The target was a STAS domain-containing protein from Desulfobacteraceae, possibly a single domain of it.

Target sequence: MEIIQENTKGVEIFSVKGSLDSNTSTEFETRIYAALESGQRKLILNLEDLEYISSAGIRVMLKTTKDLKRMEGTVVLCALQDYVKEVFDIAGFDGYLNIEKSLEEAMVKI

Starting binder, a nanobody: EVQLVESGGGLVQAGGSLRLSCVASGIKSSQNLQAWYRQPPGNERDWVATILDDFIKYADSVKGRFTVSRDNAKNTLYLQMNSLEPEDTATYYCWDLGYAIWGQGTLVTVSS

Structure prediction before any mutation:
């Protein structure tokens, strides 16, 4: 798993490559919460290169969404690959998670 | 091999209650994202509820009447269905992300 993190116009963008499993999800969570600790409140999770997600990865995304809502911030997920999108569709997340087709659309929406 | 087996379906009068079970066999993992779906006769599968730990979400059509819960020691997912209506008639399926599998289904028939 690789995570590329950048800030553009006050938006913290996490680009995740590979898989979010039990091991890699801990690193992902640590980076997200370090950004929240530093005061970031607008996050984009760019999942364009994310090929697999486990329940552990989903926990991180659900927790992040919940925590940012409480902090009056926002997290937007974008560019889901087919397998990951199918998982999210089966899980019924469209009414809870903010999902956009592309990073460009996520930047407009956030 | 991992299997999900639903049970608890049957014929019930409108206003009645049923409790469905989904037992996972051949595994020890009890922390997976799981969901309930239903397929009314002649229709497509509809999402009913999703659970991961304390995150629980329901379809609007069942909110307040259905409750999902989980017994990790028994590897069992439950769906408590109250105030059943004829529109709840369907085959109910459970789904588990960890193994990307569906159960065989259990039929619920609600008569008026």

Every structure and outcome reported here was computed by a predictive model, and none has been tested in the laboratory.

## Mutant 1: p.Gln31Asp/p.Leu52Trp/p.Phe55Ile

Swapped into the parent sequence, here the starting binder, the p.Gln31Asp/p.Leu52Trp/p.Phe55Ile change was predicted to impair binding to the target severely. Numbering runs sequentially along each chain. In the parent, the backbone of Gln31 (CDR1) hydrogen-bonded to the target's Arg59, Leu52 (CDR2) lay against the target's Ile58 and Arg59, and Phe55 (CDR2) covered the target's Leu62, Phe93 and Tyr96. The mutant had no reliably predicted placement, so its new contacts could not be read. Changes of size at two buried hydrophobic positions may have upset the fit, but the three edits were not separated. None was kept.

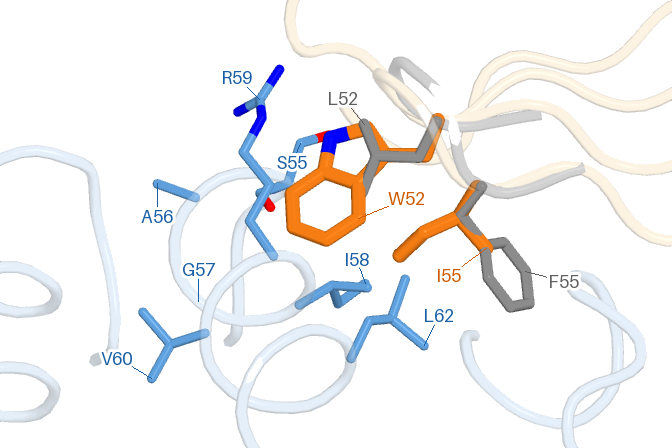
Close-up of p.Leu52Trp and p.Phe55Ile laid onto the parent pose, near target residues Ser55, Ile58, Arg59 and Leu62, with old side chains gray, new ones orange and the target's residues blue. Here and below, any dashes link polar atoms that lie close in one sampled model; the text counts only contacts that most of the models share.

## Mutant 2: p.Lys57Leu

For this binder, p.Lys57Leu was predicted to help binding. Lys57, in CDR2, had touched only the target's Tyr96; Leu57 reached both Phe93 and Tyr96. Elsewhere, the binder's Leu33 gained the target's Ile58 and Trp47 gained Ala91, while Phe55 gave up Phe93 and Asp53 kept only its salt bridge with Arg59. The likely reason is that an uncharged, greasy side chain suits two aromatic neighbors better than a charged lysine does. Leu57 was carried forward into the parent sequence.

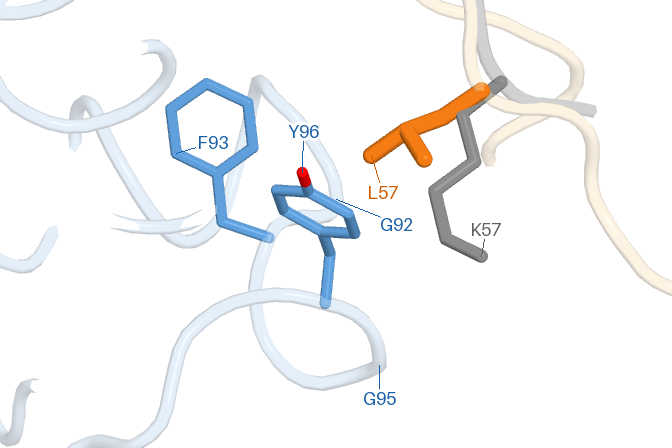
Close-up of p.Lys57Leu beside target residues Gly92, Phe93, Gly95 and Tyr96.

## Mutant 3: p.Ala35Gly/p.Asp53Gly/p.Phe55Ser/p.Leu57Arg

Affinity for the target after p.Ala35Gly/p.Asp53Gly/p.Phe55Ser/p.Leu57Arg was predicted to be greatly reduced. The parent's Asp53 formed a salt bridge with the target's Arg59, Phe55 rested on Leu62 and Tyr96, and Leu57 on Phe93 and Tyr96; Ala35, in CDR1, sat at the margin of contact with Ile90. No trustworthy pose emerged for the mutant. Glycine cannot form a side-chain salt bridge, and serine offers little hydrophobic surface, so both losses may have contributed, though the shares of the four edits remain unknown. The parent sequence was retained.

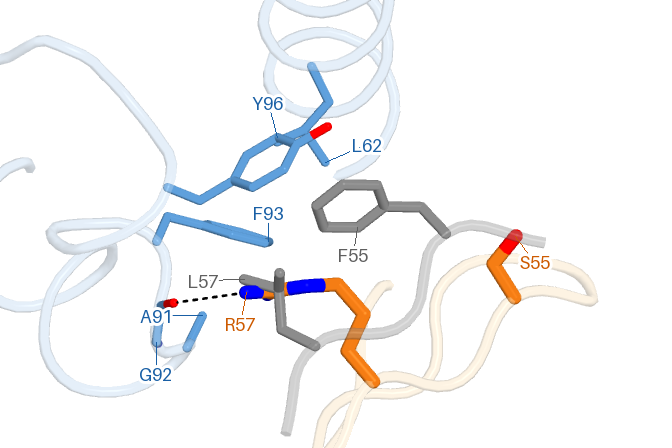
Close-up of p.Leu57Arg and p.Phe55Ser near target residues Leu62, Ala91, Gly92, Phe93 and Tyr96.

## Mutant 4: p.Asn32Val

With p.Asn32Val on the binder, predicted affinity matched that of the parent sequence. Position 32, in CDR1, made only marginal contact with the target's Ser55, and this was true of asparagine and valine alike. With so little contact at stake, exchanging a polar side chain for a hydrophobic one probably had little to act on. The edit was not adopted, and Asn32 stayed in place.

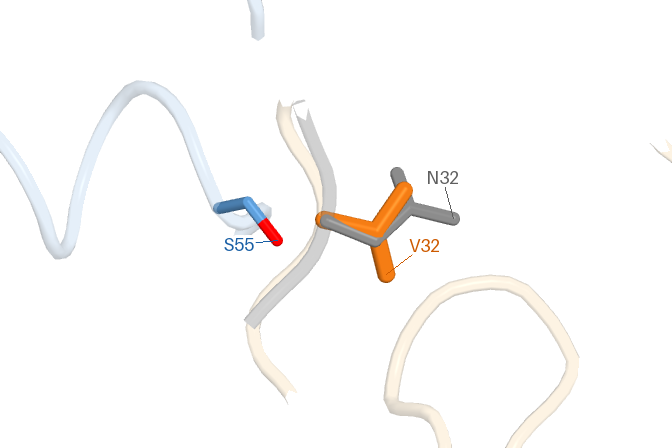
Close-up of p.Asn32Val beside target residue Ser55.

## Mutant 5: p.Leu33Pro

The p.Leu33Pro edit was likely a major setback by prediction. Leu33, in CDR1, had hydrogen-bonded to the target's Ser55 through its backbone and lain against Ile58, Ala91 and Phe93. Pro33 kept only Phe93. Trp47 also lost Ala91, and Leu52 lost Ile58. New contacts appeared, including a hydrogen bond from the binder's Asn32 to Ser55, but they did not make up the difference. Proline's side chain closes onto its own backbone, which may be why the original hydrogen bond was not preserved. Leu33 remained in the parent sequence.

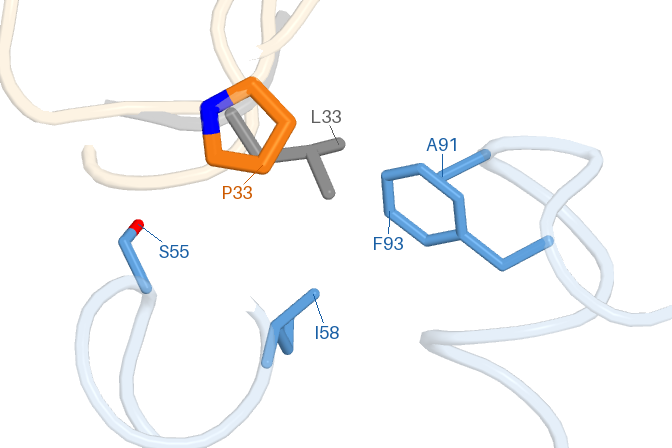
Close-up of p.Leu33Pro among target residues Ser55, Ile58, Ala91 and Phe93.

## Mutant 6: p.Gln34His

Against the target, the p.Gln34His mutant was predicted to perform on par with the parent sequence. Residue 34 is in CDR1 but had no lasting contact with the target, either as glutamine or as histidine. Both side chains are polar, and neither met the target, which fits the absence of any clear effect. The parent sequence kept Gln34.

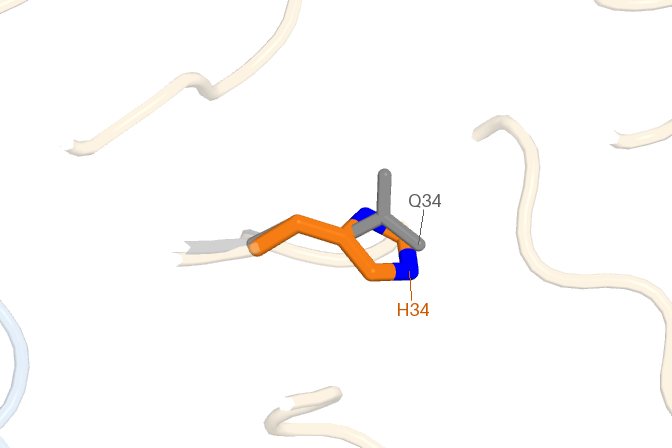
Close-up of p.Gln34His, with no target residue near enough to be drawn.

## Mutant 7: p.Thr50Val

Swapped into the parent sequence, the p.Thr50Val change was predicted to impair binding to the target. The side chain of Thr50, in CDR2, had hydrogen-bonded to the backbone of the target's Ala91 while also resting against that residue. Val50 kept the second contact and lost the first. Valine is close to threonine in size but has no hydroxyl group, so the missing hydrogen bond is the probable cause. Thr50 was retained.

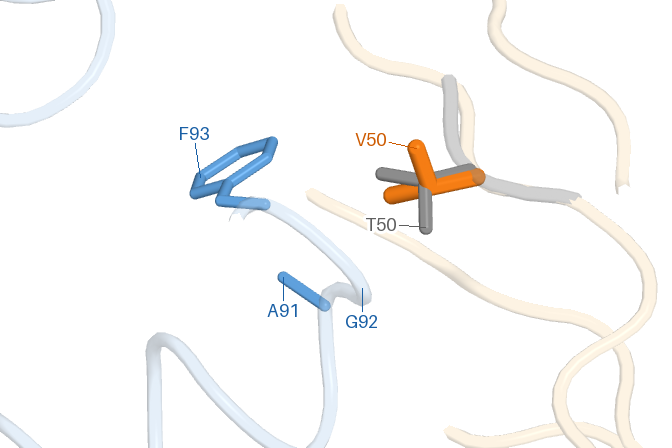
Close-up of p.Thr50Val beside target residues Ala91, Gly92 and Phe93.

## Mutant 8: p.Ala35Leu/p.Phe55Ile/p.Leu57Trp

For this binder, p.Ala35Leu/p.Phe55Ile/p.Leu57Trp was predicted to hinder binding badly. Yet the modelled contacts grew in number. Leu35 reached the target's Ile90 and Ala91, and Ile55 touched Lys66 as well as Leu62 and Tyr96. Trp57 met Leu62, Gly92, Phe93, Gly95 and Tyr96, and its side chain hydrogen-bonded to the backbone of Ala91 and Gly92. The binder's Asp54 also formed a salt bridge with Lys66. The one recorded loss was Trp102 against Ile90, which seems too small to account for the result. The contacts left it unexplained, and no edit was kept.

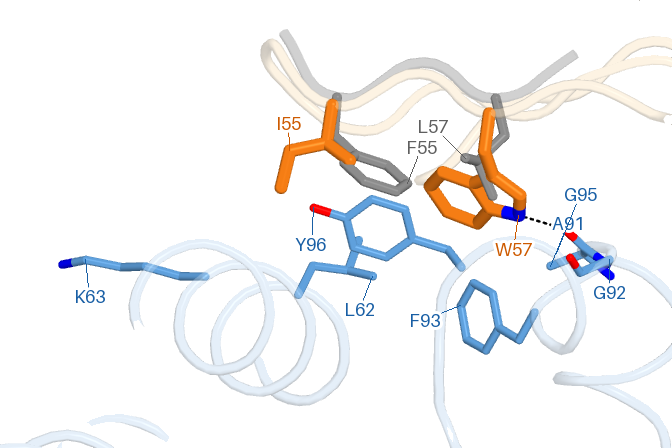
Close-up of p.Leu57Trp and p.Phe55Ile near target residues Leu62, Ala91, Gly92, Phe93 and Tyr96.

## Mutant 9: p.Gln31Gly/p.Asn32Val/p.Ala100Asn

Affinity for the target after p.Gln31Gly/p.Asn32Val/p.Ala100Asn was predicted to be improved. Gly31 preserved the backbone hydrogen bond to the target's Arg59, showing that the glutamine side chain was not needed for it. Val32 still only grazed Ser55, and Asn100, in CDR3, came to the edge of contact with Tyr83 and Ile90. Leu97 gained Ser54, while Leu33 lost Ile58 and Ala91. Since p.Asn32Val had made no difference alone, the gain probably depended on one or both of the other edits, or on the combination. All three entered the parent sequence.

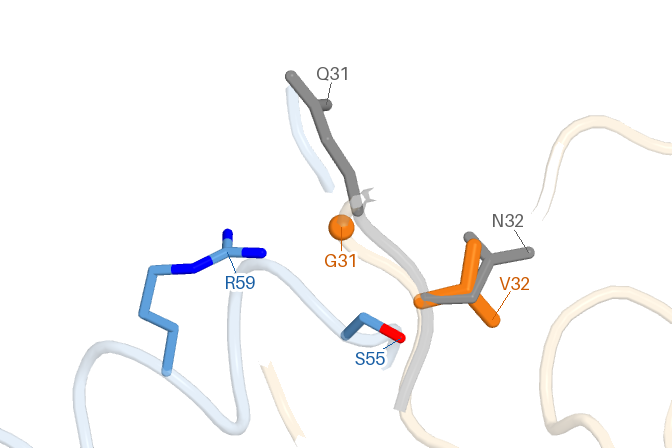
Close-up of p.Gln31Gly and p.Asn32Val beside target residues Ser55 and Arg59.

## Mutant 10: p.Gly31Phe/p.Val32Ala/p.Phe55His/p.Leu57Arg

With p.Gly31Phe/p.Val32Ala/p.Phe55His/p.Leu57Arg on the binder, predicted affinity decreased sharply relative to the parent sequence. Phe31 kept the backbone hydrogen bond to the target's Arg59, and Ala32 stayed at the fringe of Ser55. Arg57 held on to Phe93 and Tyr96 and added a side-chain hydrogen bond to the backbone of Gly92. His55, however, kept Leu62 but lost Tyr96, and contacts from the binder's Trp47, Leu97 and Trp102 disappeared. Histidine is smaller and more polar than phenylalanine, which may have weakened this hydrophobic patch, but the edits were not tested apart. The parent sequence was unchanged.

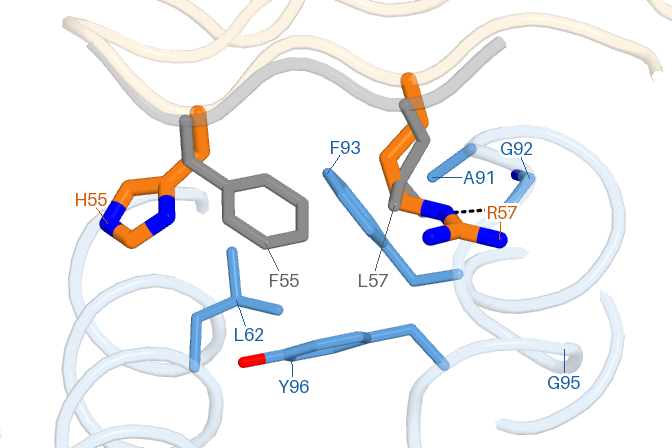
Close-up of p.Leu57Arg and p.Phe55His near target residues Leu62, Gly92, Phe93 and Tyr96.

## Mutant 11: p.Gly31Ser/p.Leu52Asn/p.Asp53Asn/p.Leu97His

The combination p.Gly31Ser/p.Leu52Asn/p.Asp53Asn/p.Leu97His was likely a severe setback by prediction. In the parent, Leu52 covered the target's Ile58 and Arg59, Asp53 paired with Arg59, and Leu97 (CDR3) lay on Ser54 and Val87. The backbone of Gly31 also hydrogen-bonded to Arg59. The mutant could not be placed with confidence. Asparagine has no charge with which to replace the aspartate's salt bridge, and two leucines gave way to polar residues; either change could have hurt, but their effects cannot be divided. None of the edits was adopted.

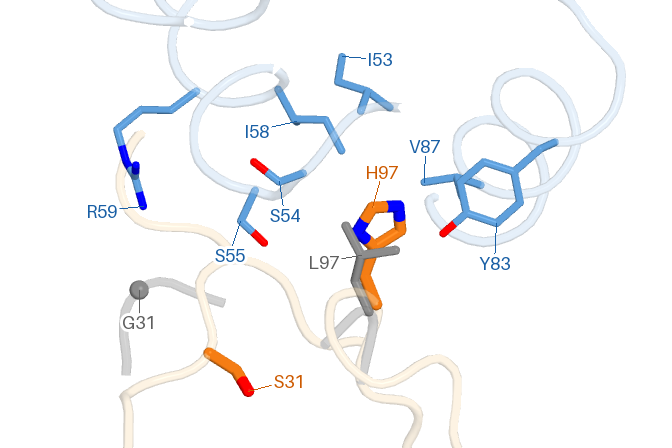
Close-up of p.Leu97His and p.Gly31Ser laid onto the parent pose, near target residues Ser54, Ser55, Arg59 and Val87.

## Mutant 12: p.Asp53Trp

Against the target, the p.Asp53Trp mutant was predicted to perform far worse than the parent sequence. Asp53 had formed a salt bridge with the target's Arg59. Trp53 still lay against that arginine, but without the charge pairing. The backbone hydrogen bonds from the binder's Gly31 to Arg59 and from Leu33 to Ser55 were lost too, as was Leu97's contact with Ser54. As this was a single edit, the drop traces to position 53, probably because neutral tryptophan cannot replace a negative charge facing arginine. Asp53 was kept.

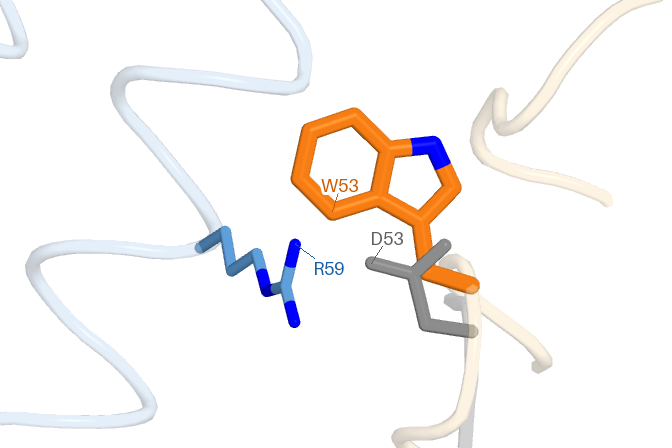
Close-up of p.Asp53Trp beside target residue Arg59.

## Mutant 13: p.Tyr99Ala

Swapped into the parent sequence, the p.Tyr99Ala change was not predicted to alter binding to the target. Residue 99, in CDR3, had no stable contact before or after the edit. Leu97 did lose its contact with the target's Ser54, so that contact seems to have mattered little. Removing a large aromatic side chain was apparently tolerated because it was not engaged with the target. Tyr99 stayed in the parent sequence.

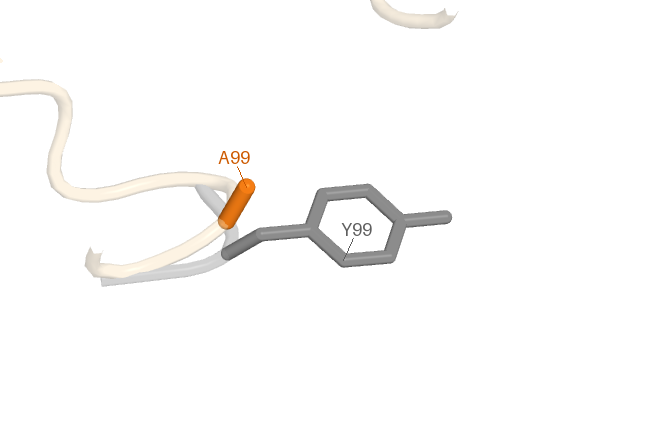
Close-up of p.Tyr99Ala, with no target residue near enough to be drawn.

## Mutant 14: p.Leu52Arg

For this binder, p.Leu52Arg was predicted to hinder binding strongly. Leu52 had rested on the target's Ile58 and Arg59. With arginine there, no dependable pose was obtained, so the replacement contacts are unknown. The plausible reason is charge: the edit put a positive side chain where a hydrophobic one had faced an isoleucine and another arginine. Nothing else was changed, so the loss belongs to this position. Leu52 was retained.

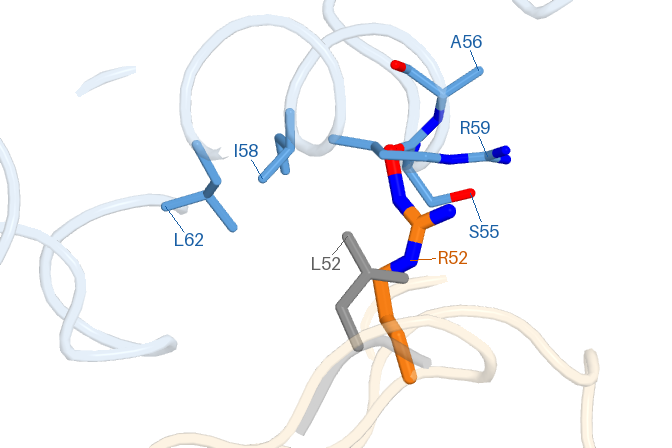
Close-up of p.Leu52Arg near target residues Ser55, Ile58, Arg59 and Leu62.

## Mutant 15: p.Gly31Ser/p.Val32Ile/p.Phe55Ile/p.Leu97Ile

Affinity for the target after p.Gly31Ser/p.Val32Ile/p.Phe55Ile/p.Leu97Ile was predicted to be much reduced. Ser31 only skimmed the target's Ser55 and Arg59, without the backbone hydrogen bond, and Ile32 had no lasting contact. Ile55 kept Leu62 but lost Tyr96. Ile97 moved from Ser54 and Val87 to Ala91. Leu33 also lost its backbone hydrogen bond to Ser55, and Trp102 lost Ile90. Isoleucine has no aromatic ring to offer Tyr96, which may be part of the explanation, but four edits were made together. All were dropped.

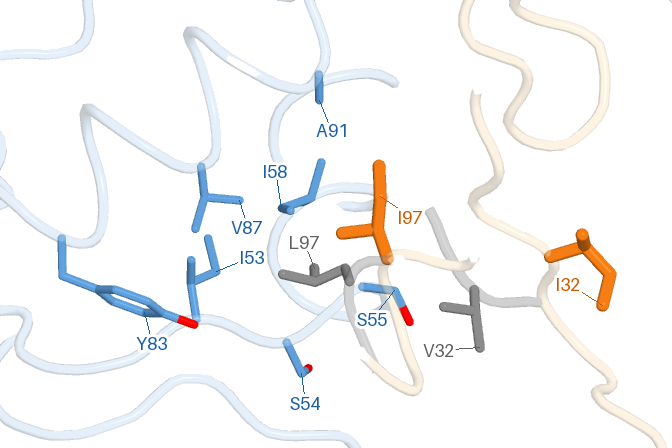
Close-up of p.Leu97Ile and p.Val32Ile near target residues Ser54, Ser55, Val87 and Ala91.

## Mutant 16: p.Gly31Asp/p.Leu52Gln/p.Leu57Asp/p.Trp95Phe

With p.Gly31Asp/p.Leu52Gln/p.Leu57Asp/p.Trp95Phe on the binder, predicted affinity fell far below that of the parent sequence. The parent's Leu52 touched the target's Ile58 and Arg59, Leu57 touched Phe93 and Tyr96, and Trp95 (CDR3) lay on Ile90, while the backbone of Gly31 bonded to Arg59. The mutant yielded no credible pose. Polar glutamine and charged aspartate probably suited the hydrophobic surroundings of positions 52 and 57 poorly, although no single edit can be blamed. The parent sequence stood.

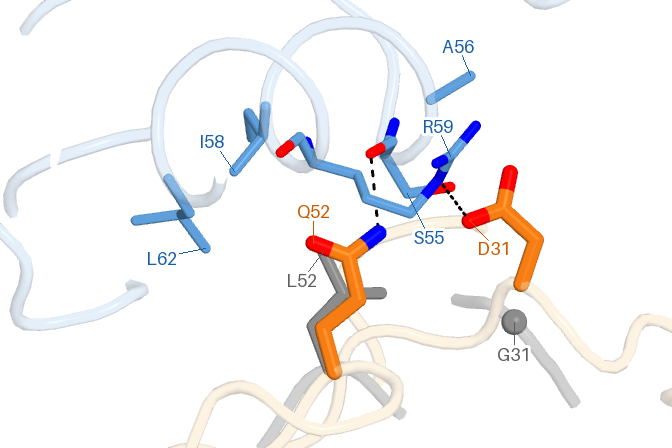
Close-up of p.Leu52Gln and p.Gly31Asp near target residues Ser55, Ile58, Arg59 and Leu62.

## Mutant 17: p.Gln34His/p.Ile56Thr/p.Gly98Lys/p.Tyr99Ala

The combination p.Gln34His/p.Ile56Thr/p.Gly98Lys/p.Tyr99Ala was likely an improvement by prediction. None of the four positions had a steady contact with the target before or after the change, and the only recorded difference was the loss of Leu97 against Ser54. The contacts therefore do not explain the gain. As p.Gln34His and p.Tyr99Ala had each been neutral alone, p.Ile56Thr, p.Gly98Lys or some joint effect may be responsible. All four edits were carried forward.

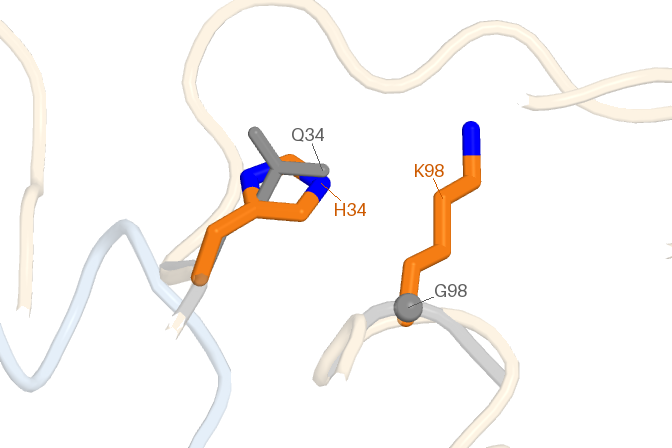
Close-up of p.Gln34His and p.Gly98Lys, with no target residue near enough to be drawn.

## Mutant 18: p.Val32Thr/p.Phe55Met/p.Leu57Arg

Against the target, the p.Val32Thr/p.Phe55Met/p.Leu57Arg mutant was predicted to perform worse than the parent sequence. Thr32 remained at the margin of the target's Ser55. Met55 kept Leu62 but lost Tyr96, and Arg57 kept Tyr96 but lost Phe93. Leu33 gained Ile58 and Ala91, while Trp47 lost Ala91. Methionine is hydrophobic but not aromatic, and arginine is charged, so the aromatic side of the site was probably less well served. The edits were not isolated, and none was kept.

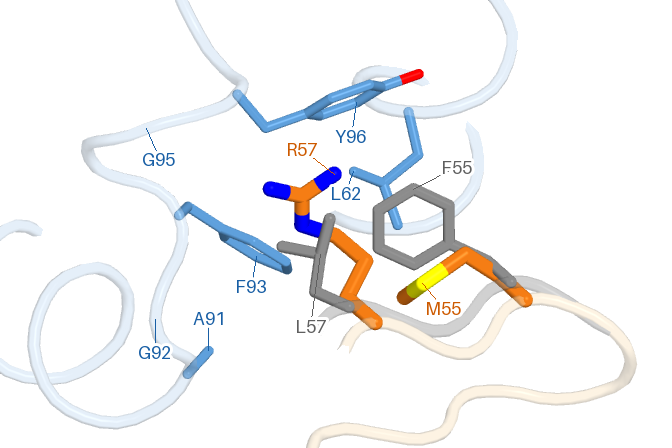
Close-up of p.Leu57Arg and p.Phe55Met near target residues Leu62, Gly92, Phe93 and Tyr96.

## Mutant 19: p.Val32Pro/p.Thr50Asn/p.Phe55Trp

Swapped into the parent sequence, the p.Val32Pro/p.Thr50Asn/p.Phe55Trp change was predicted to impair binding to the target severely. Asn50 kept the side-chain hydrogen bond to the backbone of the target's Ala91, and Trp55 held Leu62 and Tyr96 while adding Lys66. Pro32 lay on Ser55, but the neighboring backbone hydrogen bonds, from Gly31 to Arg59 and from Leu33 to Ser55, were both gone. Proline's restricted backbone may have disturbed them, though the other edits could have contributed. The parent sequence was not altered.

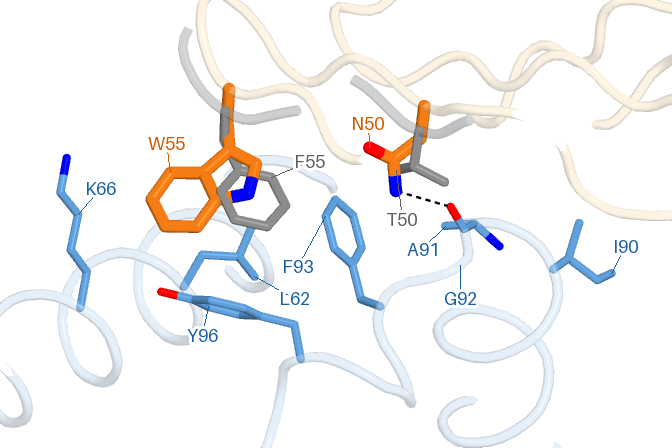
Close-up of p.Phe55Trp and p.Thr50Asn near target residues Leu62, Lys66, Ala91, Phe93 and Tyr96.

## Final sequence

The best design was the parent sequence as it stood after mutant 17. It carried p.Gln31Gly, p.Asn32Val, p.Gln34His, p.Ile56Thr, p.Lys57Leu, p.Gly98Lys, p.Tyr99Ala and p.Ala100Asn, and was predicted to bind far better than the starting binder.

Final binder sequence: EVQLVESGGGLVQAGGSLRLSCVASGIKSSGVLHAWYRQPPGNERDWVATILDDFTLYADSVKGRFTVSRDNAKNTLYLQMNSLEPEDTATYYCWDLKANIWGQGTLVTVSS

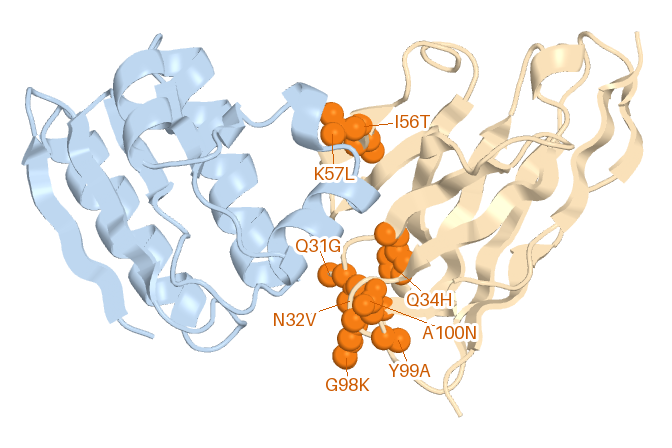
The whole final complex, with the target pale blue, the binder pale orange and the side chains that differ from the start shown as orange spheres.

## What this target wants from a binder

The predictions favored a hydrophobic CDR2 surface with a few well-placed polar contacts. At position 57, leucine beat lysine in a direct comparison, in keeping with the target's Phe93 and Tyr96 nearby. Arginine, aspartate and tryptophan there appeared only in losing combinations, so they are doubtful rather than excluded. Position 52 called for leucine against the target's Ile58 and Arg59; arginine alone was strongly unfavorable, and tryptophan, asparagine and glutamine fared badly in company. Phenylalanine at 55 was never surpassed, but its replacements were always tested alongside other edits.

The polar contacts were more specific. Aspartate at 53 supplied a negative charge to the target's Arg59, and tryptophan was a poor substitute. Threonine at 50 combined a side-chain hydrogen bond to the backbone of Ala91 with a close fit, and valine, which lacks that bond, was worse. In CDR1, leucine at 33 offered both a backbone hydrogen bond to Ser55 and hydrophobic contact, and proline was best avoided there. Glycine at 31 could bond to Arg59 through its backbone, with no larger side chain required.

Tyr37, Trp47, Trp95, Leu97 and Trp102 completed the predicted interface, mostly around the target's Val87 and the stretch from Ile90 to Gly92. Of these, only Trp95 and Leu97 were edited, and never alone, so keeping them is the cautious choice. Positions 34 and 99 tolerated change, in line with their lack of steady contact. The gain that came with edits at 34, 56, 98 and 99 together showed that residues away from the interface can still matter, for reasons the contacts do not reveal. Nor was a longer list of contacts a safe guide, since mutant 8 gained several and was still predicted to bind far worse.